Researcher: The binder covers a surface running from a helical patch to a neighbouring sheet on its target, a DeoR family transcriptional regulator of fatty acid and phospholipid biosynthesis.

The target is: MKKKSKAQRQKELIDMLKTDPFYTDEELSSLFDVSIQTIRLDRMSLNIPELRERVKSIAETQSSKVKTLGVKEITGEIIDLSVGRLGISMLEVTQDMIYSKTNTLKDTYIFSLADSLAMAIIDAPKVIMRVANVKSFKLIEQQDRLIAKAEVYRNIDKKHYVKVVINNKAQEQIFRGKFIFEELD

The starting 70-residue minibinder is: SSPLPTILDRAFFLMYAHIIARYKKRGDDEMARYYREEIRRAFPDPELFEKLVLVLKKSPHGELVPYLTD

Predicted structure:
């Protein structure tokens, strides 16, 4: 009764995974009354990725709501995002990010973390930085986890005013930036 | 201080919640238990796990929360 032609099964498989991308191959094999290997072959034939890759794709689609930057131009990982209002991102500090002579985190990563998050929360398609007023409060001298929080606190004409605060793993503030971005065209 | 949930953390957590709920609804308690163990293994920090539960509870998928425990 659940057995269908290959073509009909594959059509239903596509529709089911569009509605709920979280079905396991075992669940699909049970629903269609075919082997797990048959489901796997169907997915390969239809270019449908495995479960974990489908989940990653959904998470990356959430990041596509960013208007100002491509997904790969964001430093760190976005945790929360409300375009036009606020955002939170995280950067895991690894040894390759640390200057060998000073044993301190390269400032370019700190600035990039702040800058990319500030741009990510702006509700406009094209902006450039006009002003950056920054303060550094603590050095990062080892592997650590940085949490950046950004807020749009003013919009005047075509200028967006963004404040970014970065804390280390111990929740100590290490950096604060106030940025002015101007819309292009 | 505990880590904050990422977008990827929330996506994988939601995945596990859907899977667990479906196996429970079809009466497959063994598979539901297996994935309950998997979600705990994937998110072993109890503070992060609790934050993810709260995120799920306040989301449109809050009905899935009871399935995370047995």

Modeller: Every structure here, and every verdict on whether a swap strengthens, weakens or preserves binding, is computed rather than measured. Each variant is compared with the parent, the best design so far.

Researcher: Would the A11I variant be preferred over the starting design?

Modeller: Yes, it is predicted to bind far better, and becomes the parent. Ala11, in the binder's first helix, only grazes target Phe22, Val55 and Ala59. Isoleucine nestles against all three plus Ile58, probably filling a hydrophobic gap.

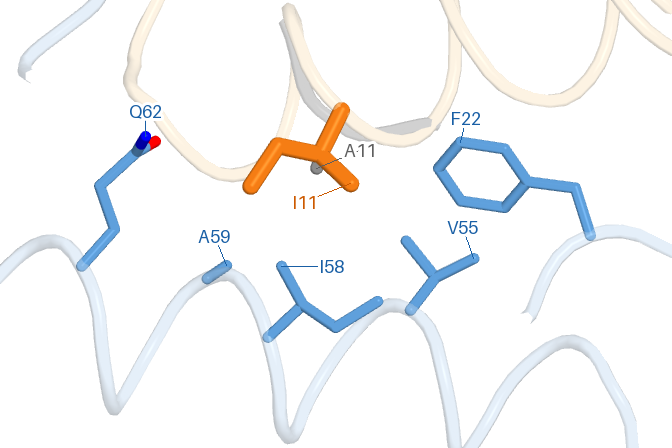
A11I beside target Phe22, Val55, Ile58 and Ala59, with the old side chain gray, the new orange and target residues blue. Throughout, dashed lines are the polar contacts of just the one model drawn; the discussion ignores those that don't recur across predictions.

Researcher: Is the I7N variant a poorer binder than the parent?

Modeller: Yes, far poorer in the predictions. Ile7, also in the first helix, lies against target Ala59, Gln62, Ser63, Ile78 and Ile79, spanning helix and sheet. With asparagine, no reliable complex emerges. A polar amide probably suits this largely nonpolar spot badly.

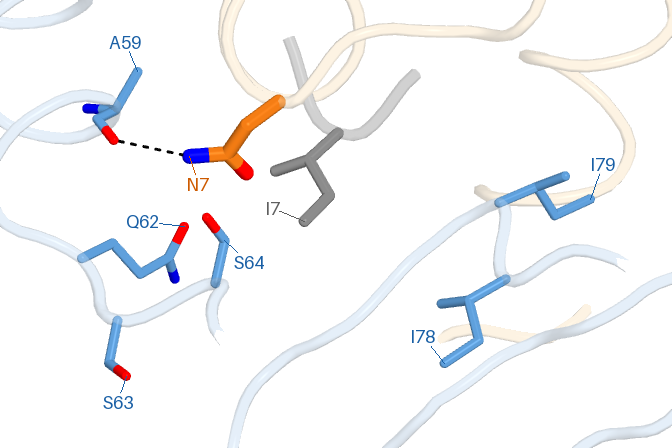
I7N among target Ala59, Gln62, Ser63, Ile78 and Ile79.

Researcher: Suppose R26L were present. Would binding suffer?

Modeller: Yes, predicted binding falls sharply. First-helix Arg26 forms a salt bridge with target Glu26, and the leucine variant cannot be placed with confidence. Losing a positive charge near an acidic patch may matter, though the bridge itself need not be the cause.

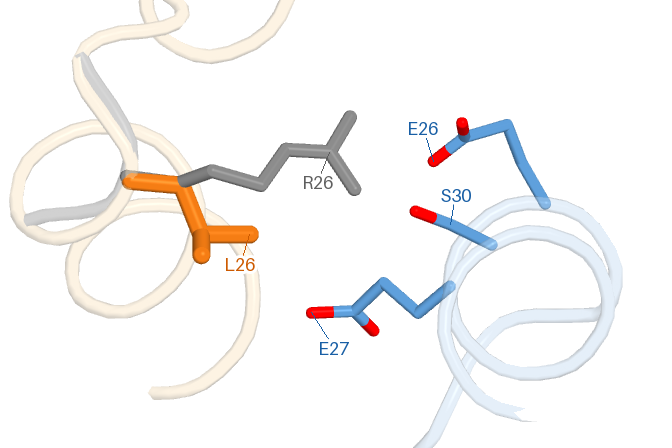
R26L laid onto the parent's pose, near target Glu26, Glu27 and Ser30.

Researcher: Would Y23F with K51Q be preferred over the parent?

Modeller: No, the parent is expected to bind far better. First-helix Tyr23 hydrogen-bonds to target Thr24 and Glu26, while third-helix Lys51 pairs with target Glu92. The swaps remove a hydroxyl and a charge, leaving no trustworthy pose, and neither can be blamed alone.

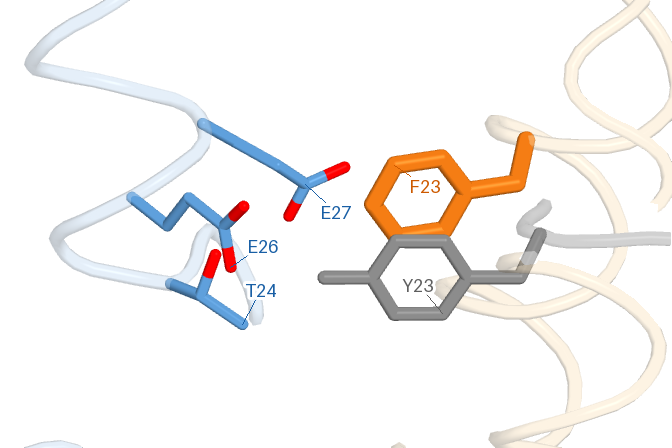
Y23F beside target Thr24, Glu26 and Glu27.

Researcher: Is the L8W variant a poorer binder?

Modeller: Yes, it is modelled as much poorer. Leu8, in the first helix, rests on target Lys56 and Ala59. Tryptophan leaves the binder's placement uncertain, perhaps because its bulky ring cannot fit against the target's helix.

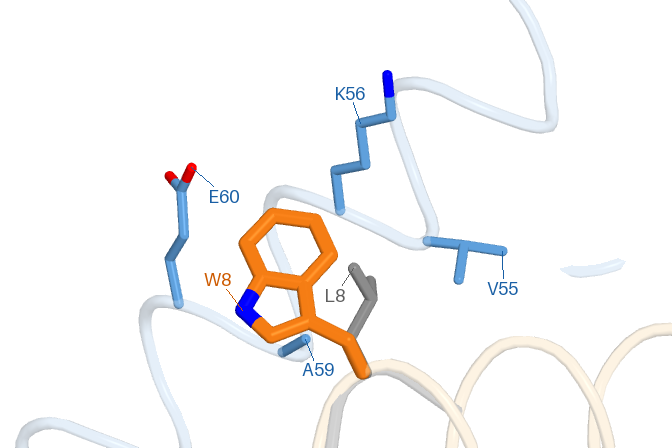
L8W laid onto the parent's pose, near target Val55, Lys56, Ala59 and Glu60.

Researcher: Suppose the binder carried K51D. Would it bind less well?

Modeller: No, it is predicted to bind better, so K51D joins A11I in the parent. Lys51 touches target Met90 and pairs with Glu92, but sits near the target's positive Arg145. Aspartate keeps the Met90 contact and forms salt bridges with target Arg145 and Lys169. Relief of charge repulsion is a plausible reason.

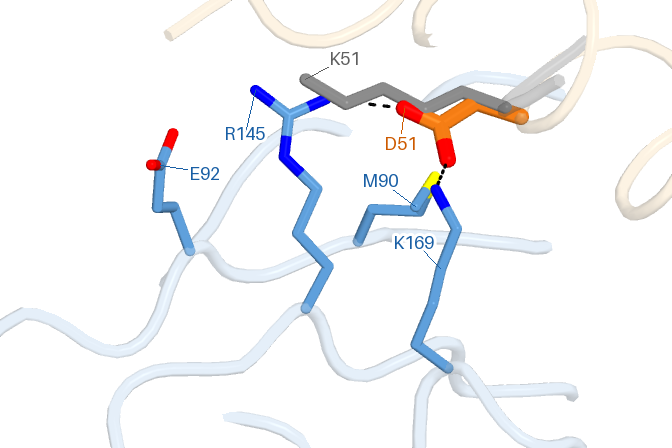
K51D among target Met90, Glu92, Arg145 and Lys169.

Researcher: Would R10F with P60E engage the target better than the parent?

Modeller: Yes, computed binding improves, and both swaps carry forward. First-helix Arg10 hydrogen-bonds to target Gln62 and the Ile79 backbone and pairs with Asp80; phenylalanine keeps only the packing against Ile79 and Asp80. In a binder loop, Glu60 retains proline's contact with target Leu86 and adds a salt bridge to Arg85. Either swap could be responsible. Binder Tyr23 loses its bond to target Thr24, and binder Arg26 its salt bridge, so those links appear dispensable.

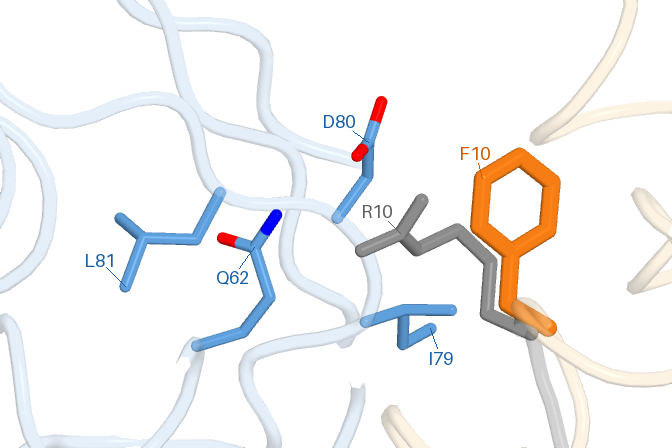
R10F beside target Gln62, Ile79, Asp80 and Leu81.

Researcher: Is the L4Y variant a poorer binder than this parent?

Modeller: Yes, poorer by prediction. Leu4, in the binder's opening loop, sits against target Glu77, Met90, Leu91 and Arg145. Tyrosine trades Arg145 for Glu92, hydrogen-bonding to its backbone, while binder Asp51 loses its bridge to target Lys169. The larger ring may disturb the surrounding fit.

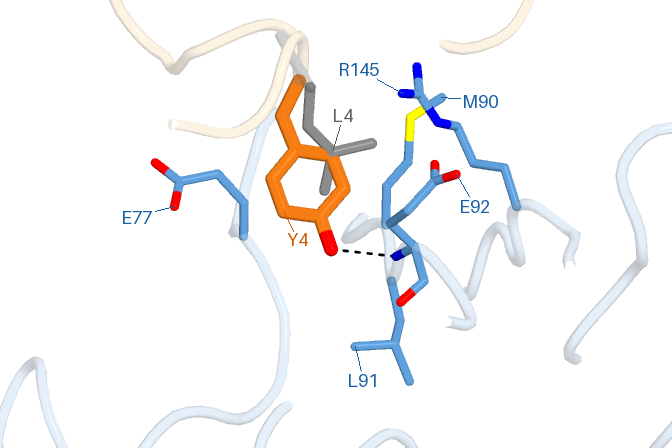
L4Y among target Glu77, Met90, Leu91, Glu92 and Arg145.

Researcher: Suppose it were L4W instead. Would binding weaken?

Modeller: Yes, it is expected to weaken. Tryptophan keeps leucine's partners, reaches target Glu92 and hydrogen-bonds to Glu77. However, binder Ser2 loses its backbone bond to target Arg145, and binder Pro5 leaves target Met90. Both aromatic swaps suggest this loop fits better with a smaller side chain.

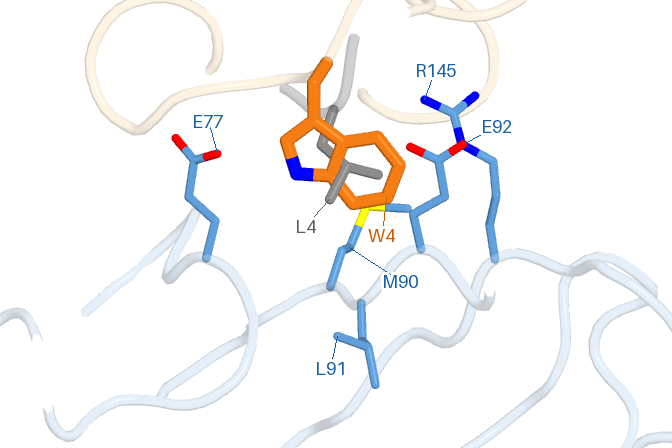
L4W among target Glu77, Met90, Leu91, Glu92 and Arg145.

Researcher: Would the D51E variant be preferred?

Modeller: No, neither is predicted to bind better, so aspartate stays. Glutamate still touches target Met90 and pairs with Arg145. It gives up target Lys169, which binder Glu47 picks up, leaving the charge pairing broadly similar.

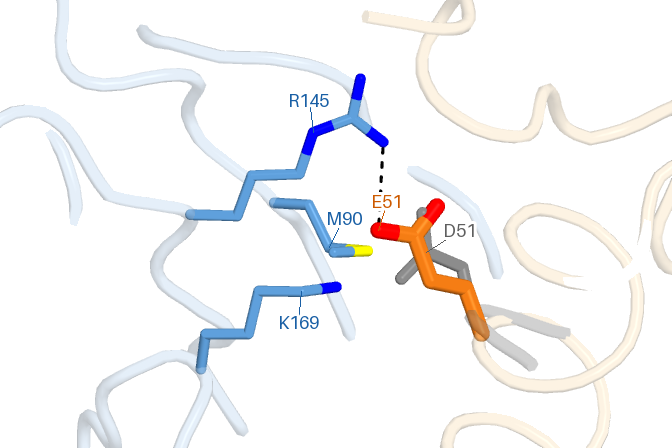
D51E beside target Met90, Arg145 and Lys169.

Researcher: Is the L8A variant a poorer binder than the parent?

Modeller: No, it is modelled as equivalent, and the parent stands. Alanine loses leucine's contact with target Lys56 and only brushes Ala59, while neighbouring contacts rearrange. Set beside L8W, this suggests position 8 contributes little but has limited room.

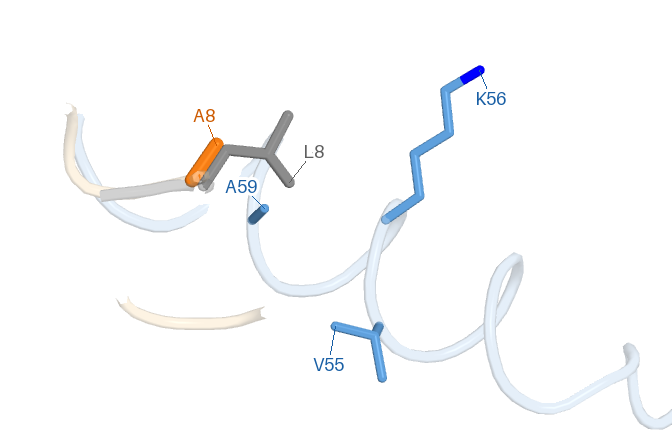
L8A beside target Val55, Lys56 and Ala59.

Researcher: Suppose I11F and D51Q were both present. Would the binder be poorer?

Modeller: No, predicted binding is about as good as before, and neither is kept. Phe11 retains target Ile58 and Ala59 but exchanges Phe22 and Val55 for Gln62. Gln51 replaces aspartate's salt bridges with a hydrogen bond to target Arg145. Each swap may be harmless, or their effects may cancel.

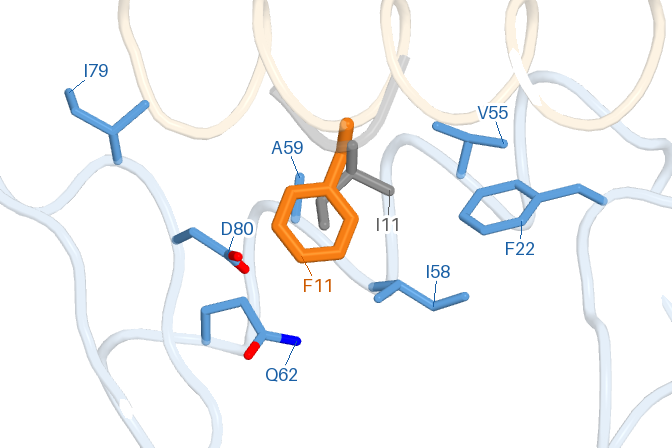
I11F among target Phe22, Val55, Ile58, Ala59 and Gln62.

Researcher: Would K58A be favored over the parent?

Modeller: No, the predictions put them about level. Third-helix Lys58 leans on target Ile147, and its backbone hydrogen-bonds to target Lys149. Alanine keeps only the backbone bond, so the side-chain contact seems to add little.

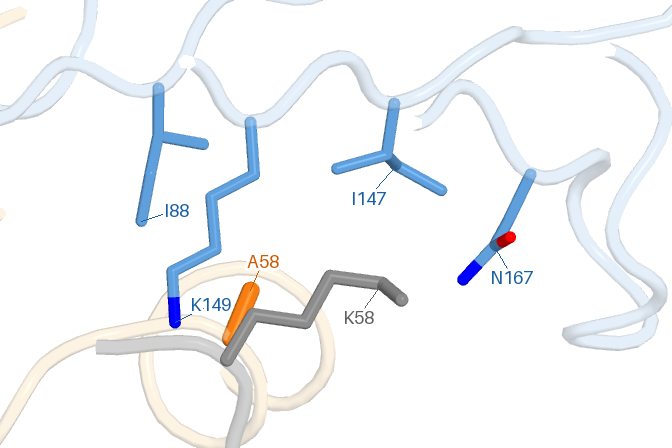
K58A near target Ile88, Ile147, Lys149 and Asn167.

Researcher: Is the K58L variant a weaker binder?

Modeller: No, its computed binding is equivalent, and lysine stays. Leucine preserves both the contact with target Ile147 and the backbone bond to Lys149. Apparently no positive charge is needed here.

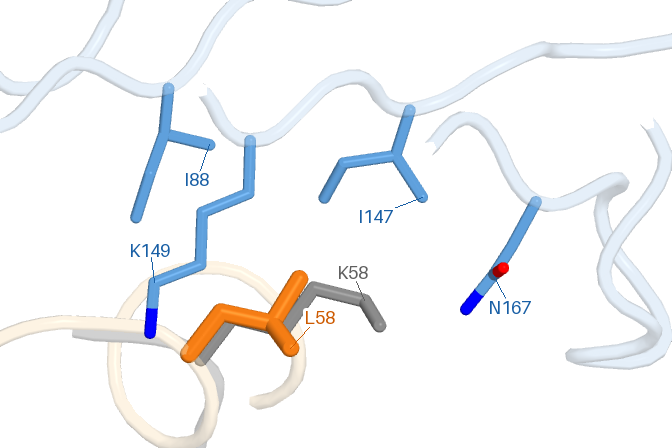
K58L near target Ile88, Ile147, Lys149 and Asn167.

Researcher: Suppose T6K and I19V came together. Would binding decline?

Modeller: Yes, the pair is predicted to bind worse. Thr6, in the opening loop, skims target Glu77, Ile78 and Ile79, whereas lysine settles against Glu77 and Ile79. First-helix Val19 touches target Thr24, as isoleucine does. Meanwhile, binder Leu4 loses target Glu77 and Met90, and binder Ser2 its bond to target Arg145. A disturbed loop could explain the decline, but the swaps cannot be separated.

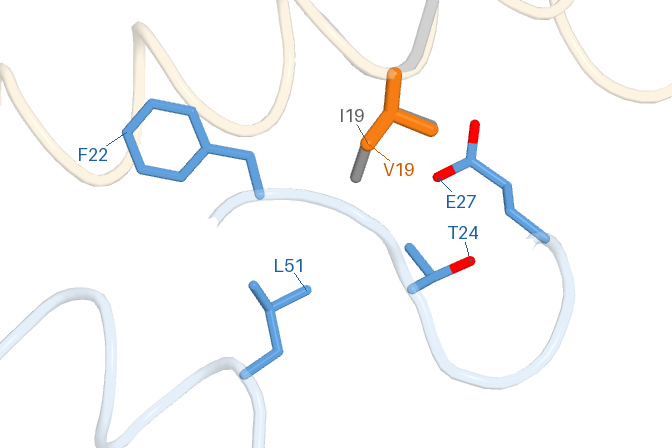
I19V near target Phe22, Thr24, Glu27 and Leu51.

Researcher: Would the D51L variant be preferred over the parent?

Modeller: No, neither is expected to bind better. Leucine keeps the contact with target Met90 but cannot form aspartate's salt bridges. This suggests the earlier gain from K51D owes more to removing lysine than to adding an acid.

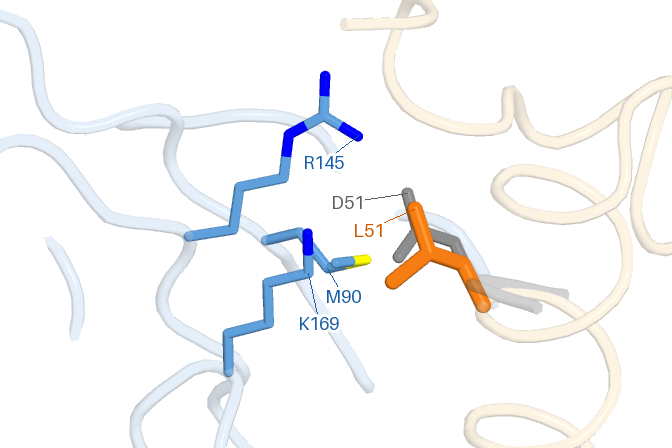
D51L beside target Met90, Arg145 and Lys169.

Researcher: Which design is best overall?

Modeller: The one carrying R10F, A11I, K51D and P60E. It has a confidently modelled interface and is predicted to bind far better than the start.

Its sequence is: SSPLPTILDFIFFLMYAHIIARYKKRGDDEMARYYREEIRRAFPDPELFEDLVLVLKKSEHGELVPYLTD

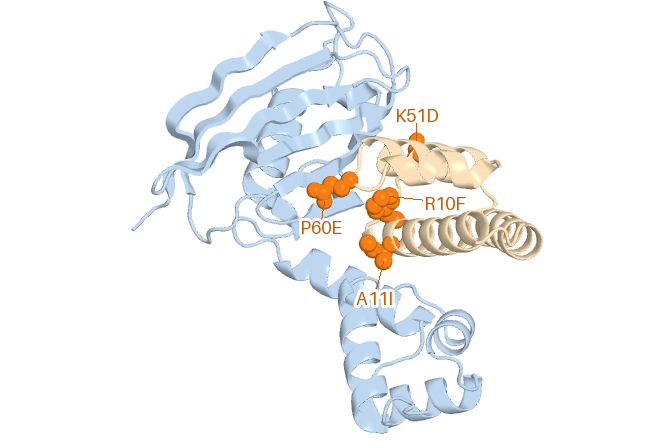
The final complex, with the target pale blue, the binder pale orange and side chains that differ from the start as orange spheres.

Researcher: What does this target want from a binder?

Modeller: The predictions favor a hydrophobic face on the first helix, with Ile11 against target Phe22, Val55, Ile58 and Ala59, and Ile7 reaching target Ile78 and Ile79. Binder Phe12 and Met15 extend that face, and binder Arg22 pairs with target Asp20 and Glu27, though no variant tests these three.

Over the target's sheet, they favor leucine rather than a large aromatic at binder position 4, and an acidic or neutral residue rather than lysine at 51. Binder Phe10 and Glu60 are favored as a pair, while position 58 is tolerant and position 8 accepts leucine or alanine. They argue against asparagine at 7, tryptophan at 8, leucine at 26, and the combinations Y23F with K51Q and T6K with I19V.